Researcher: The target is protein-glutamate methylesterase: MKPELIIIGGSAGAFSTILSILNHLDKDINIPIVIVLHRLKNTTSSFEAILQKNTHYSVKEIEDKEKIQKSFIYTAPSDYHLLLEEDFCFSLDVSEMVNFSRPSIDVTFESFSTILKEKCCGILLSGSNHDGANGLKIMAENNGKTIIQDCNEAEFDIMPKAAKTICNKHQELNTTNIINTLNNEYR

The starting minibinder is: SHGLGLSDELFEEVMNFLRILVKMLLEKGGSITPEDSKQFVEMTMDFFGLTERQAEEILEMVLAEQ

Folding the sequences together gives this model.
Amino acid sequence: MKPELIIIGGSAGAFSTILSILNHLDKDINIPIVIVLHRLKNTTSSFEAILQKNTHYSVKEIEDKEKIQKSFIYTAPSDYHLLLEEDFCFSLDVSEMVNFSRPSIDVTFESFSTILKEKCCGILLSGSNHDGANGLKIMAENNGKTIIQDCNEAEFDIMPKAAKTICNKHQELNTTNIINTLNNEYR
Amino acid sequence: SHGLGLSDELFEEVMNFLRILVKMLLEKGGSITPEDSKQFVEMTMDFFGLTERQAEEILEMVLAEQ
């Protein structure tokens, strides 16, 4: 089954991998993409501006209660957890940090996979903590498609390695094979 | 030390982050414009919690390597 949403999580070291993926996506792919990166501040739109230069998608920061649309790349703002509601609207939540993070990748992967089940794909990239590992396991248990960055490629392998350690269902792919998977399977 | 008030580990992480971004921009056939520099500085401040001065100085070091 083809997923209807892609969620990409990581730390700052994942950003260059995200740019590489976006630059190489086939232009007729329109599946919505959600990006959850650990950022300490959210004071400028430069992150979205740089993403926008590297894609045909429309890039925007998520607004509370916004509905998901095809051909959009959505960035999770800092200082909120990003959730999905049953009506497929985003929800921004100010509850306590999880894994010393807000947004937590675990929170988003769990929330989205609970609603979307097999209709979501989670991709966990480079990072220097274990955030995302438990949420990606839950996504796999909900029959979502799950990918981790090749631990030998990731700049900081703690994040994809943590996911691999607790769950054996994830596809471990380098950047090139992530791009090929998206272009071949999600057209 | 680099004189920026950062741990050596954080300094190297930011250096590597900006090296990759600068390399990607140059490989697309672009030059580094003042607007590119501003965007890189702003994003670095947000990702790593740096001051503008810290981010600017590290970007200058990276550009000098080119």

Where does it sit?

Modeller: Its two helices cover a hydrophobic patch around target Phe15, Phe47 and Ile50, beside a largely polar target loop running from His38 to Thr44. Every structure and binding outcome here is a computational prediction, not a measurement.

Researcher: Binder Gln39 hydrogen-bonds to target Lys53, while binder Phe40 and Phe48 touch target Ile50 and Ala12, respectively. Is binding gained or reduced with Q39H+F40S+F48L?

Modeller: Greatly reduced, in the prediction. Binder His39 hydrogen-bonds to target Ser46 instead, while the serine and leucine make little contact. Losing aromatic packing may explain it, but the edits can't be separated. The start remains our template, the best design so far.

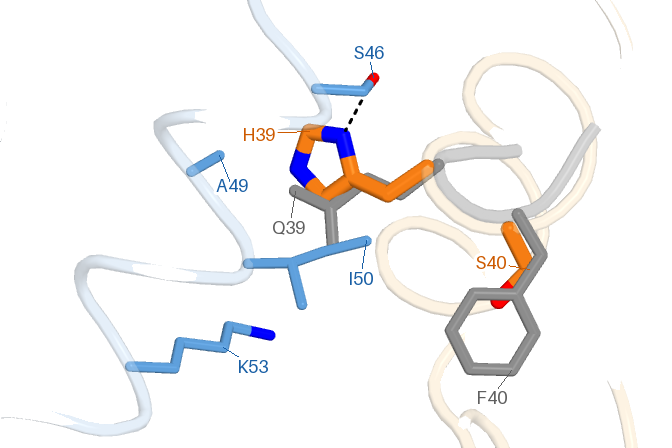
Q39H+F40S near target Ser46, Ile50 and Lys53, with old side chains gray, new ones orange and target residues blue. Only one of the repeated predictions is pictured each time, with dashes for its possible hydrogen bonds; only those that persist from model to model count as bonds in the text.

Researcher: Binder Ile20 touches target Ser16, binder Glu42 hydrogen-bonds to target Ser46, and binder Phe47 nestles among target Ala12, Phe15, Leu37, Arg39 and Phe47. Does I20S+E42Q+F47I compromise recognition?

Modeller: Yes, predicted recognition is severely compromised. The serine hydrogen-bonds to target Ser16, but the glutamine only grazes target Ser46 and the isoleucine reaches only target Phe15. An underfilled pocket probably contributes.

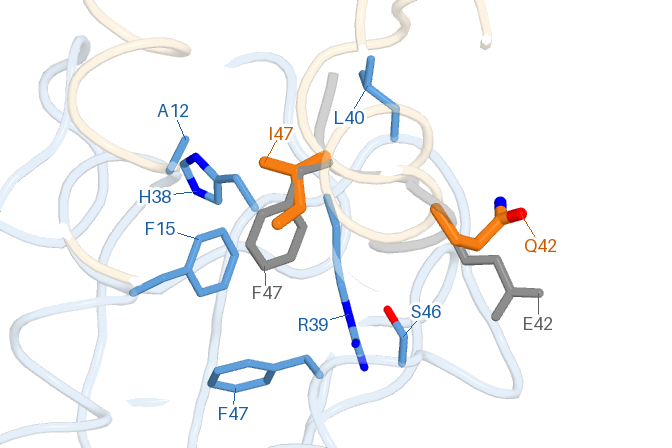
F47I+E42Q near target Ala12, Phe15, Arg39 and Ser46.

Researcher: Does I20K, replacing that isoleucine against target Ser16, give better affinity than the template has?

Modeller: Yes, far better predicted affinity. Binder Lys20 keeps that contact and adds a salt bridge to target Glu155. Its long chain apparently preserves packing while delivering a complementary charge. This becomes the template.

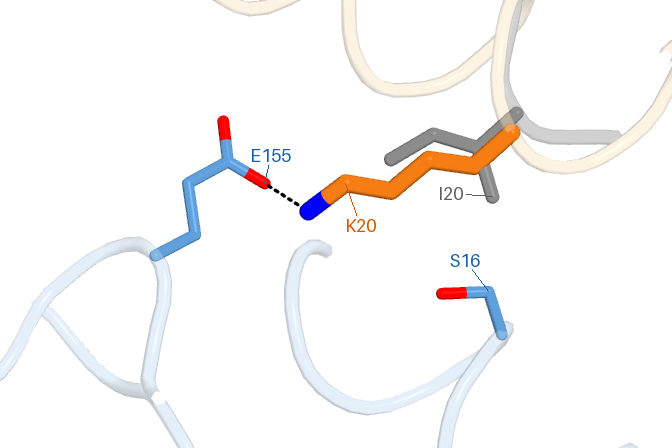
I20K beside target Ser16 and Glu155.

Researcher: Binder Glu13 rests on target Phe156, binder Asn16 brushes target Glu155, and binder Gln39 hydrogen-bonds to target Lys53. What's the binding outcome of E13D+N16S+Q39F?

Modeller: A large predicted reduction, with no reliable placement of the binder. Phenylalanine cannot make glutamine's hydrogen bond, but there are no trustworthy contacts to explain the result.

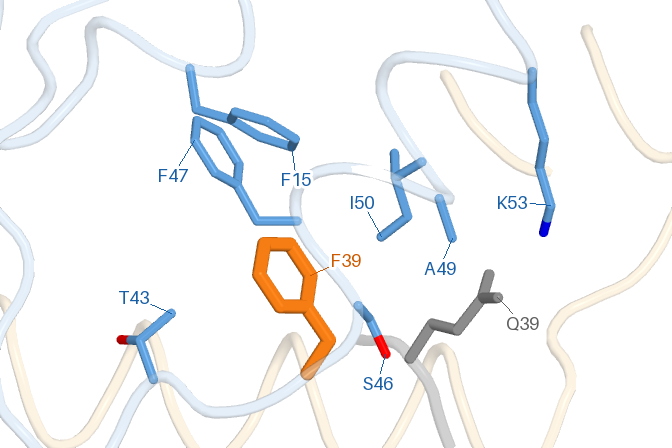
Q39F near target Ser46, Ile50 and Lys53.

Researcher: Binder Phe40 leans on target Ile50. Is the F40W variant worse at binding than the template?

Modeller: No, they're predicted to be comparable. Tryptophan covers the same residue, so its larger ring seems to add little. The template keeps phenylalanine.

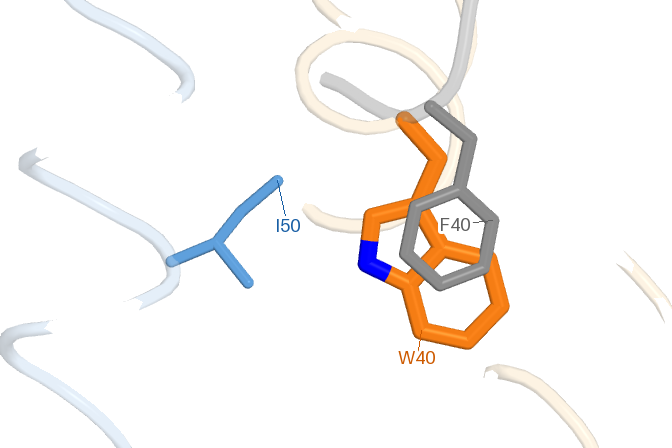
F40W beside target Ile50.

Researcher: Binder Met24 touches target Ser16, Leu19 and Ser20, binder Leu25 has no consistent partner, and binder Phe47 fills the pocket by target Leu37. What's your best estimate: does M24I+L25E+F47M strengthen, weaken or preserve binding?

Modeller: Strengthens, by this estimate, and all three edits enter the template. The isoleucine retains target Ser16 and Leu19, the glutamate makes no lasting contact, and the methionine touches target Leu37 and Arg39. These sparser contacts don't explain the gain, and no single edit can be credited.

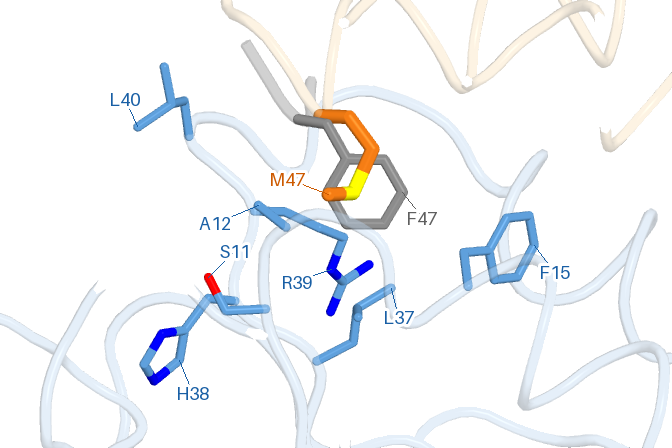
F47M near target Ala12, Phe15, Leu37 and Arg39.

Researcher: Binder Met43 sits among target Phe15, Phe47 and Ile50. Is binding gained or reduced with M43Y?

Modeller: Sharply reduced, as modelled. Tyrosine meets the same residues, but binder Met47 loses target Leu37. A rigid ring with a polar hydroxyl may fit this hydrophobic hollow poorly and disturb its neighbour.

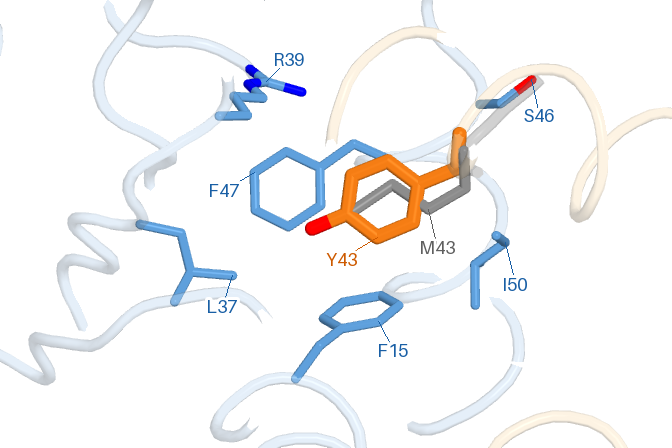
M43Y among target Phe15, Leu37, Phe47 and Ile50.

Researcher: Binder Lys20 pairs with target Glu155, binder Glu42 contacts target Thr44 and Ser46, and binder Met45 skims target Lys41. Does K20I+E42S+M45F compromise recognition?

Modeller: Yes, predicted recognition suffers badly, and no dependable complex emerges. Removing the salt bridge probably contributes, given what lysine achieved alone, though the other edits may also matter.

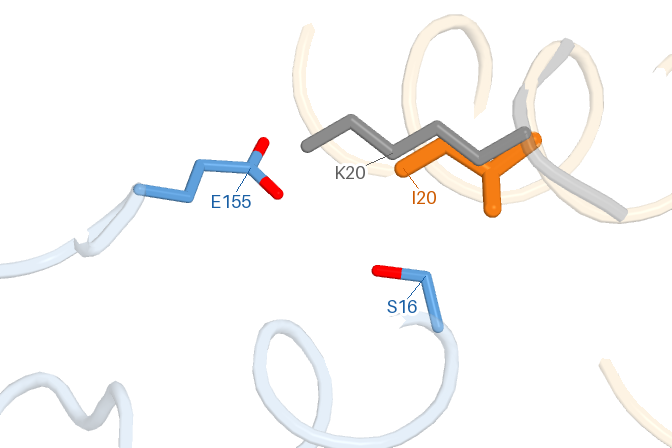
K20I beside target Ser16 and Glu155.

Researcher: Leu50, in a binder loop, hardly reaches target Lys41. Does L50V give better affinity than the template has?

Modeller: No, about equal predicted affinity. Valine has no stable target contact, suggesting that this peripheral side chain contributes little. The template stays.

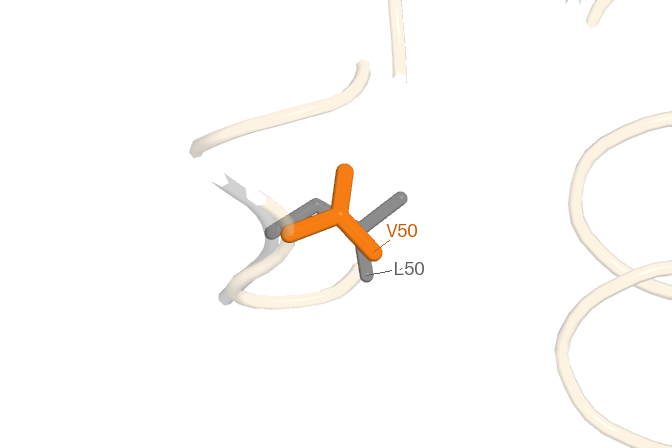
L50V, with no target residue near enough to draw.

Researcher: Binder Phe17 touches target Phe15, and binder Leu50 brushes target Lys41. Binder Asp46 hydrogen-bonds to target Thr43 and Thr44, and backbone to backbone with target Leu40 and Lys41. What's the binding outcome of F17V+D46M+L50P?

Modeller: A large computed reduction, without a credible bound arrangement. Methionine cannot reproduce aspartate's side-chain hydrogen bonds, a plausible cause, but the smaller valine or restrictive proline could also hurt.

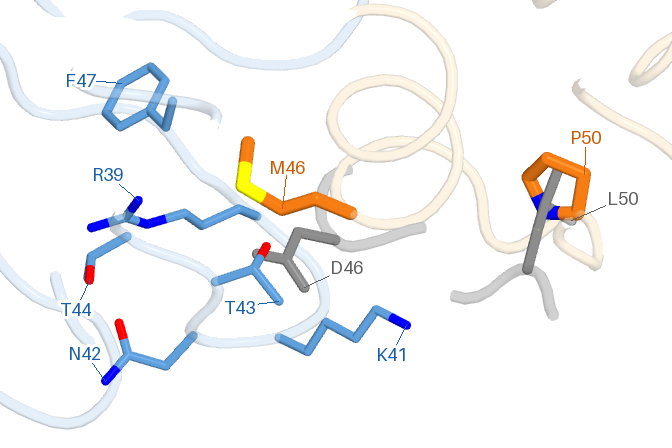
D46M+L50P near target Lys41, Asn42, Thr43 and Thr44.

Researcher: Binder Gly49 lightly touches target Leu40 and Lys41. Is the G49N variant worse at binding than the template?

Modeller: No, their predicted binding is comparable. Asparagine rests against target Leu40, and binder Met47 and Phe48 pick up target Ala12. These additions apparently count for little, and the edit isn't kept.

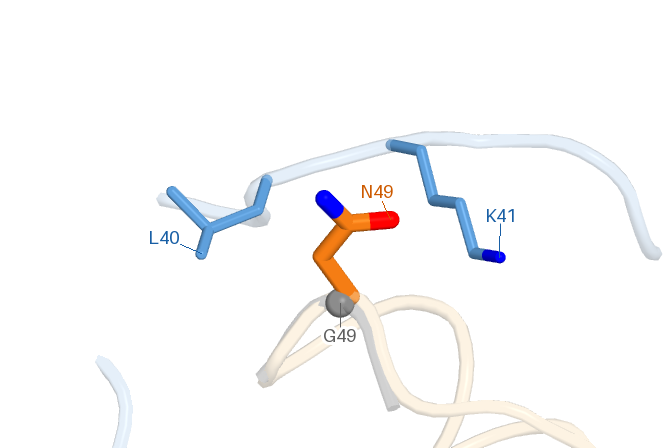
G49N beside target Leu40 and Lys41.

Researcher: Binder Lys28 hydrogen-bonds to target Lys53 and Asn54, binder Met43 fills the hydrophobic hollow, and binder Asp46 grips the target loop. Would you estimate that K28W+M43V+D46N strengthens, weakens or preserves binding?

Modeller: Weakens it greatly, by this estimate. The tryptophan lies against target Asn23 and His24 instead, and the valine misses target Phe15. The asparagine bonds to target Leu40 but loses both threonines, suggesting that aspartate's charge matters, although that edit isn't isolated.

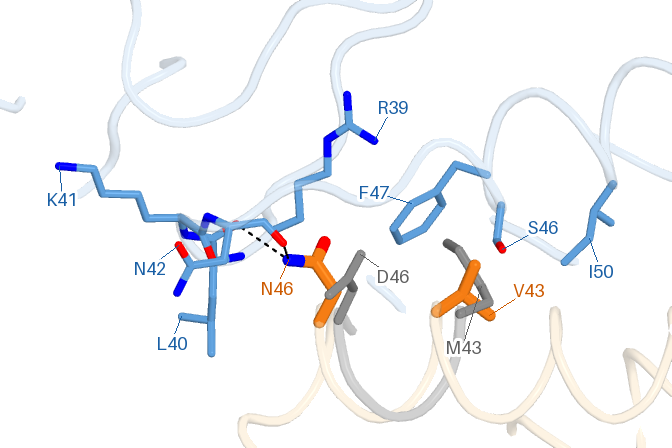
D46N+M43V near target Arg39, Leu40, Phe47 and Ile50.

Researcher: Binder Glu13 meets target Phe156, binder Asp46 holds the target loop, and binder Phe48 now just grazes target Leu40. Is binding gained or reduced with E13D+D46P+F48I?

Modeller: Heavily reduced in the prediction, leaving the binder's position uncertain. Proline lacks both a carboxylate and a backbone amide hydrogen, so it could disrupt the loop contacts and the binder's second helix. The other edits may share responsibility.

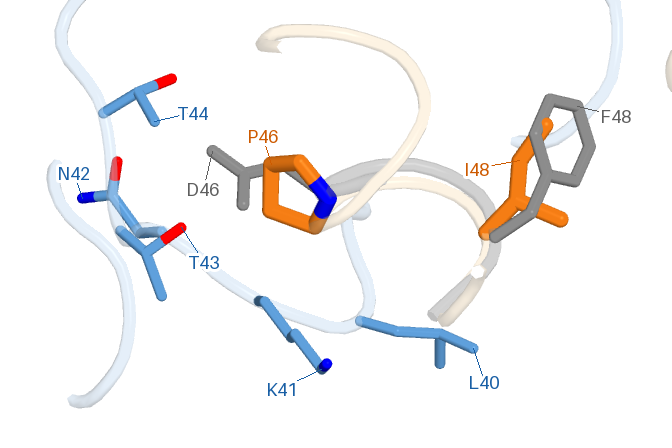
D46P+F48I laid onto the template's pose, near target Leu40, Lys41, Thr43 and Thr44.

Researcher: Does F40V, replacing the ring against target Ile50, compromise recognition?

Modeller: Yes, predicted recognition is compromised. Valine scarcely reaches target Ile50, and binder Leu21 loses target Phe15. Since tryptophan is tolerated, this position seems to need a large hydrophobic side chain.

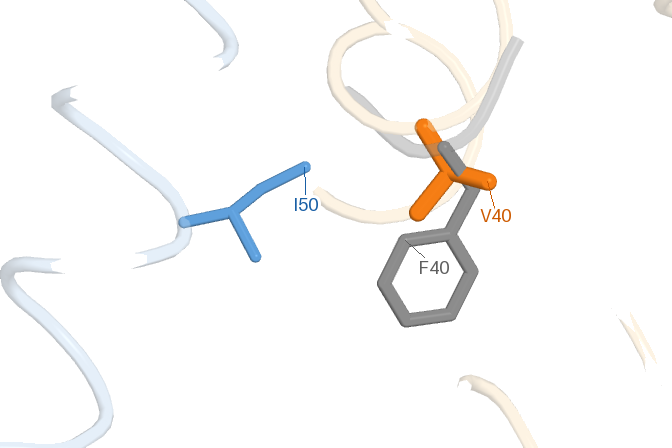
F40V beside target Ile50.

Researcher: Binder Glu13 contacts target Phe156, binder Lys28 bonds to target Lys53 and Asn54, and binder Asp46 to the target loop. Does E13L+K28Q+D46Y give better affinity than the template has?

Modeller: No, much poorer predicted affinity. The leucine keeps target Phe156, and the glutamine bonds to target Asn23 instead. The tyrosine lies against target Lys41 and Thr44 without any of aspartate's hydrogen bonds, suggesting that packing cannot replace that network.

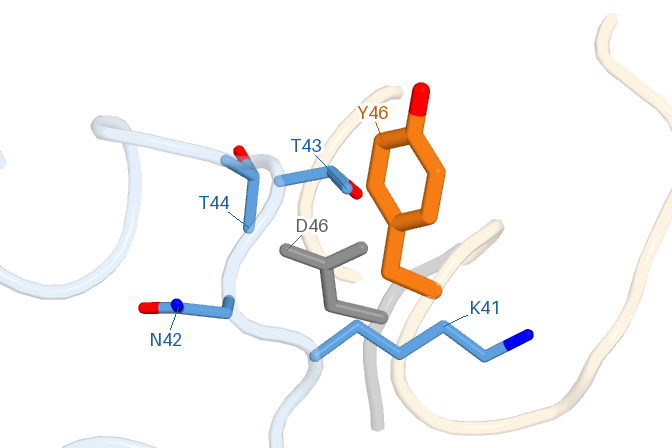
D46Y near target Lys41, Asn42, Thr43 and Thr44.

Researcher: Binder Asp36 forms a salt bridge with target Lys53, binder Met43 occupies the hollow, and binder Met47 touches target Leu37 and Arg39. What's the binding outcome of D36F+M43L+M47F?

Modeller: No meaningful shift is predicted, so the template stays. Binder Phe36 trades the salt bridge for packing, binder Leu43 keeps methionine's partners, and binder Phe47 adds target Ala12, Phe15, His38 and Phe47. Gains and losses may cancel, or each may be small.

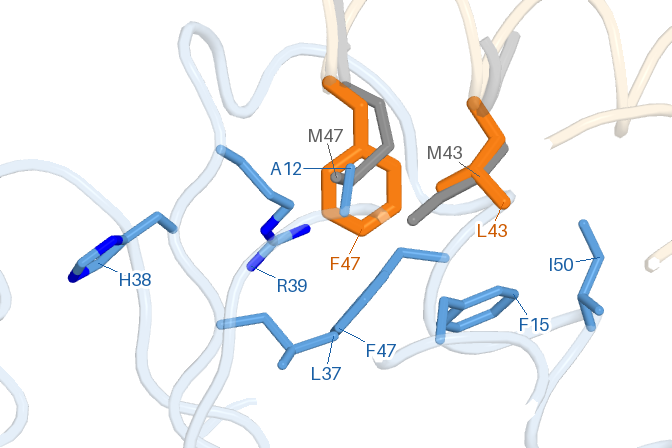
M47F+M43L among target Phe15, Leu37, Arg39, Phe47 and Ile50.

Researcher: Which design ranks best overall?

Modeller: The one carrying I20K+M24I+L25E+F47M, with a confidently modelled interface and far better predicted binding than the start: SHGLGLSDELFEEVMNFLRKLVKIELEKGGSITPEDSKQFVEMTMDMFGLTERQAEEILEMVLAEQ

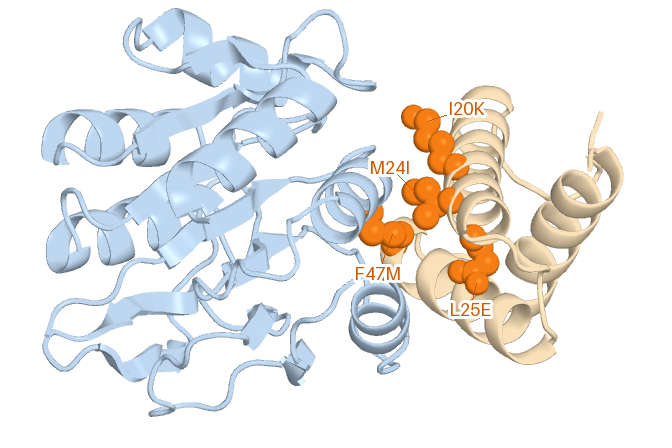
The whole final complex, with the target pale blue, the binder pale orange and side chains differing from the start as orange spheres.

Researcher: What does this target want from a binder?

Modeller: The predictions favor a hydrophobic centre with specific polar contacts around it. Binder Phe17, Leu21 and Ile24 together cover target Phe15, Ser16 and Leu19. Binder position 40 suits a large aromatic, and position 43 suits methionine, or perhaps leucine. Methionine and phenylalanine both appear workable at binder position 47.

Around that centre, the clearest preference is binder Lys20, reaching target Glu155. The predictions also favor keeping binder Asp46 against the target loop: every replacement fares far worse, though always alongside other edits. Binder Lys28, Asp36, Gln39 and Glu42 supply further polar contacts whose individual worth is unresolved.

Avoid shrinking binder position 40, placing tyrosine at 43, or giving up the charges at 20 and 46. Expect little from modest edits at binder loop positions 49 and 50.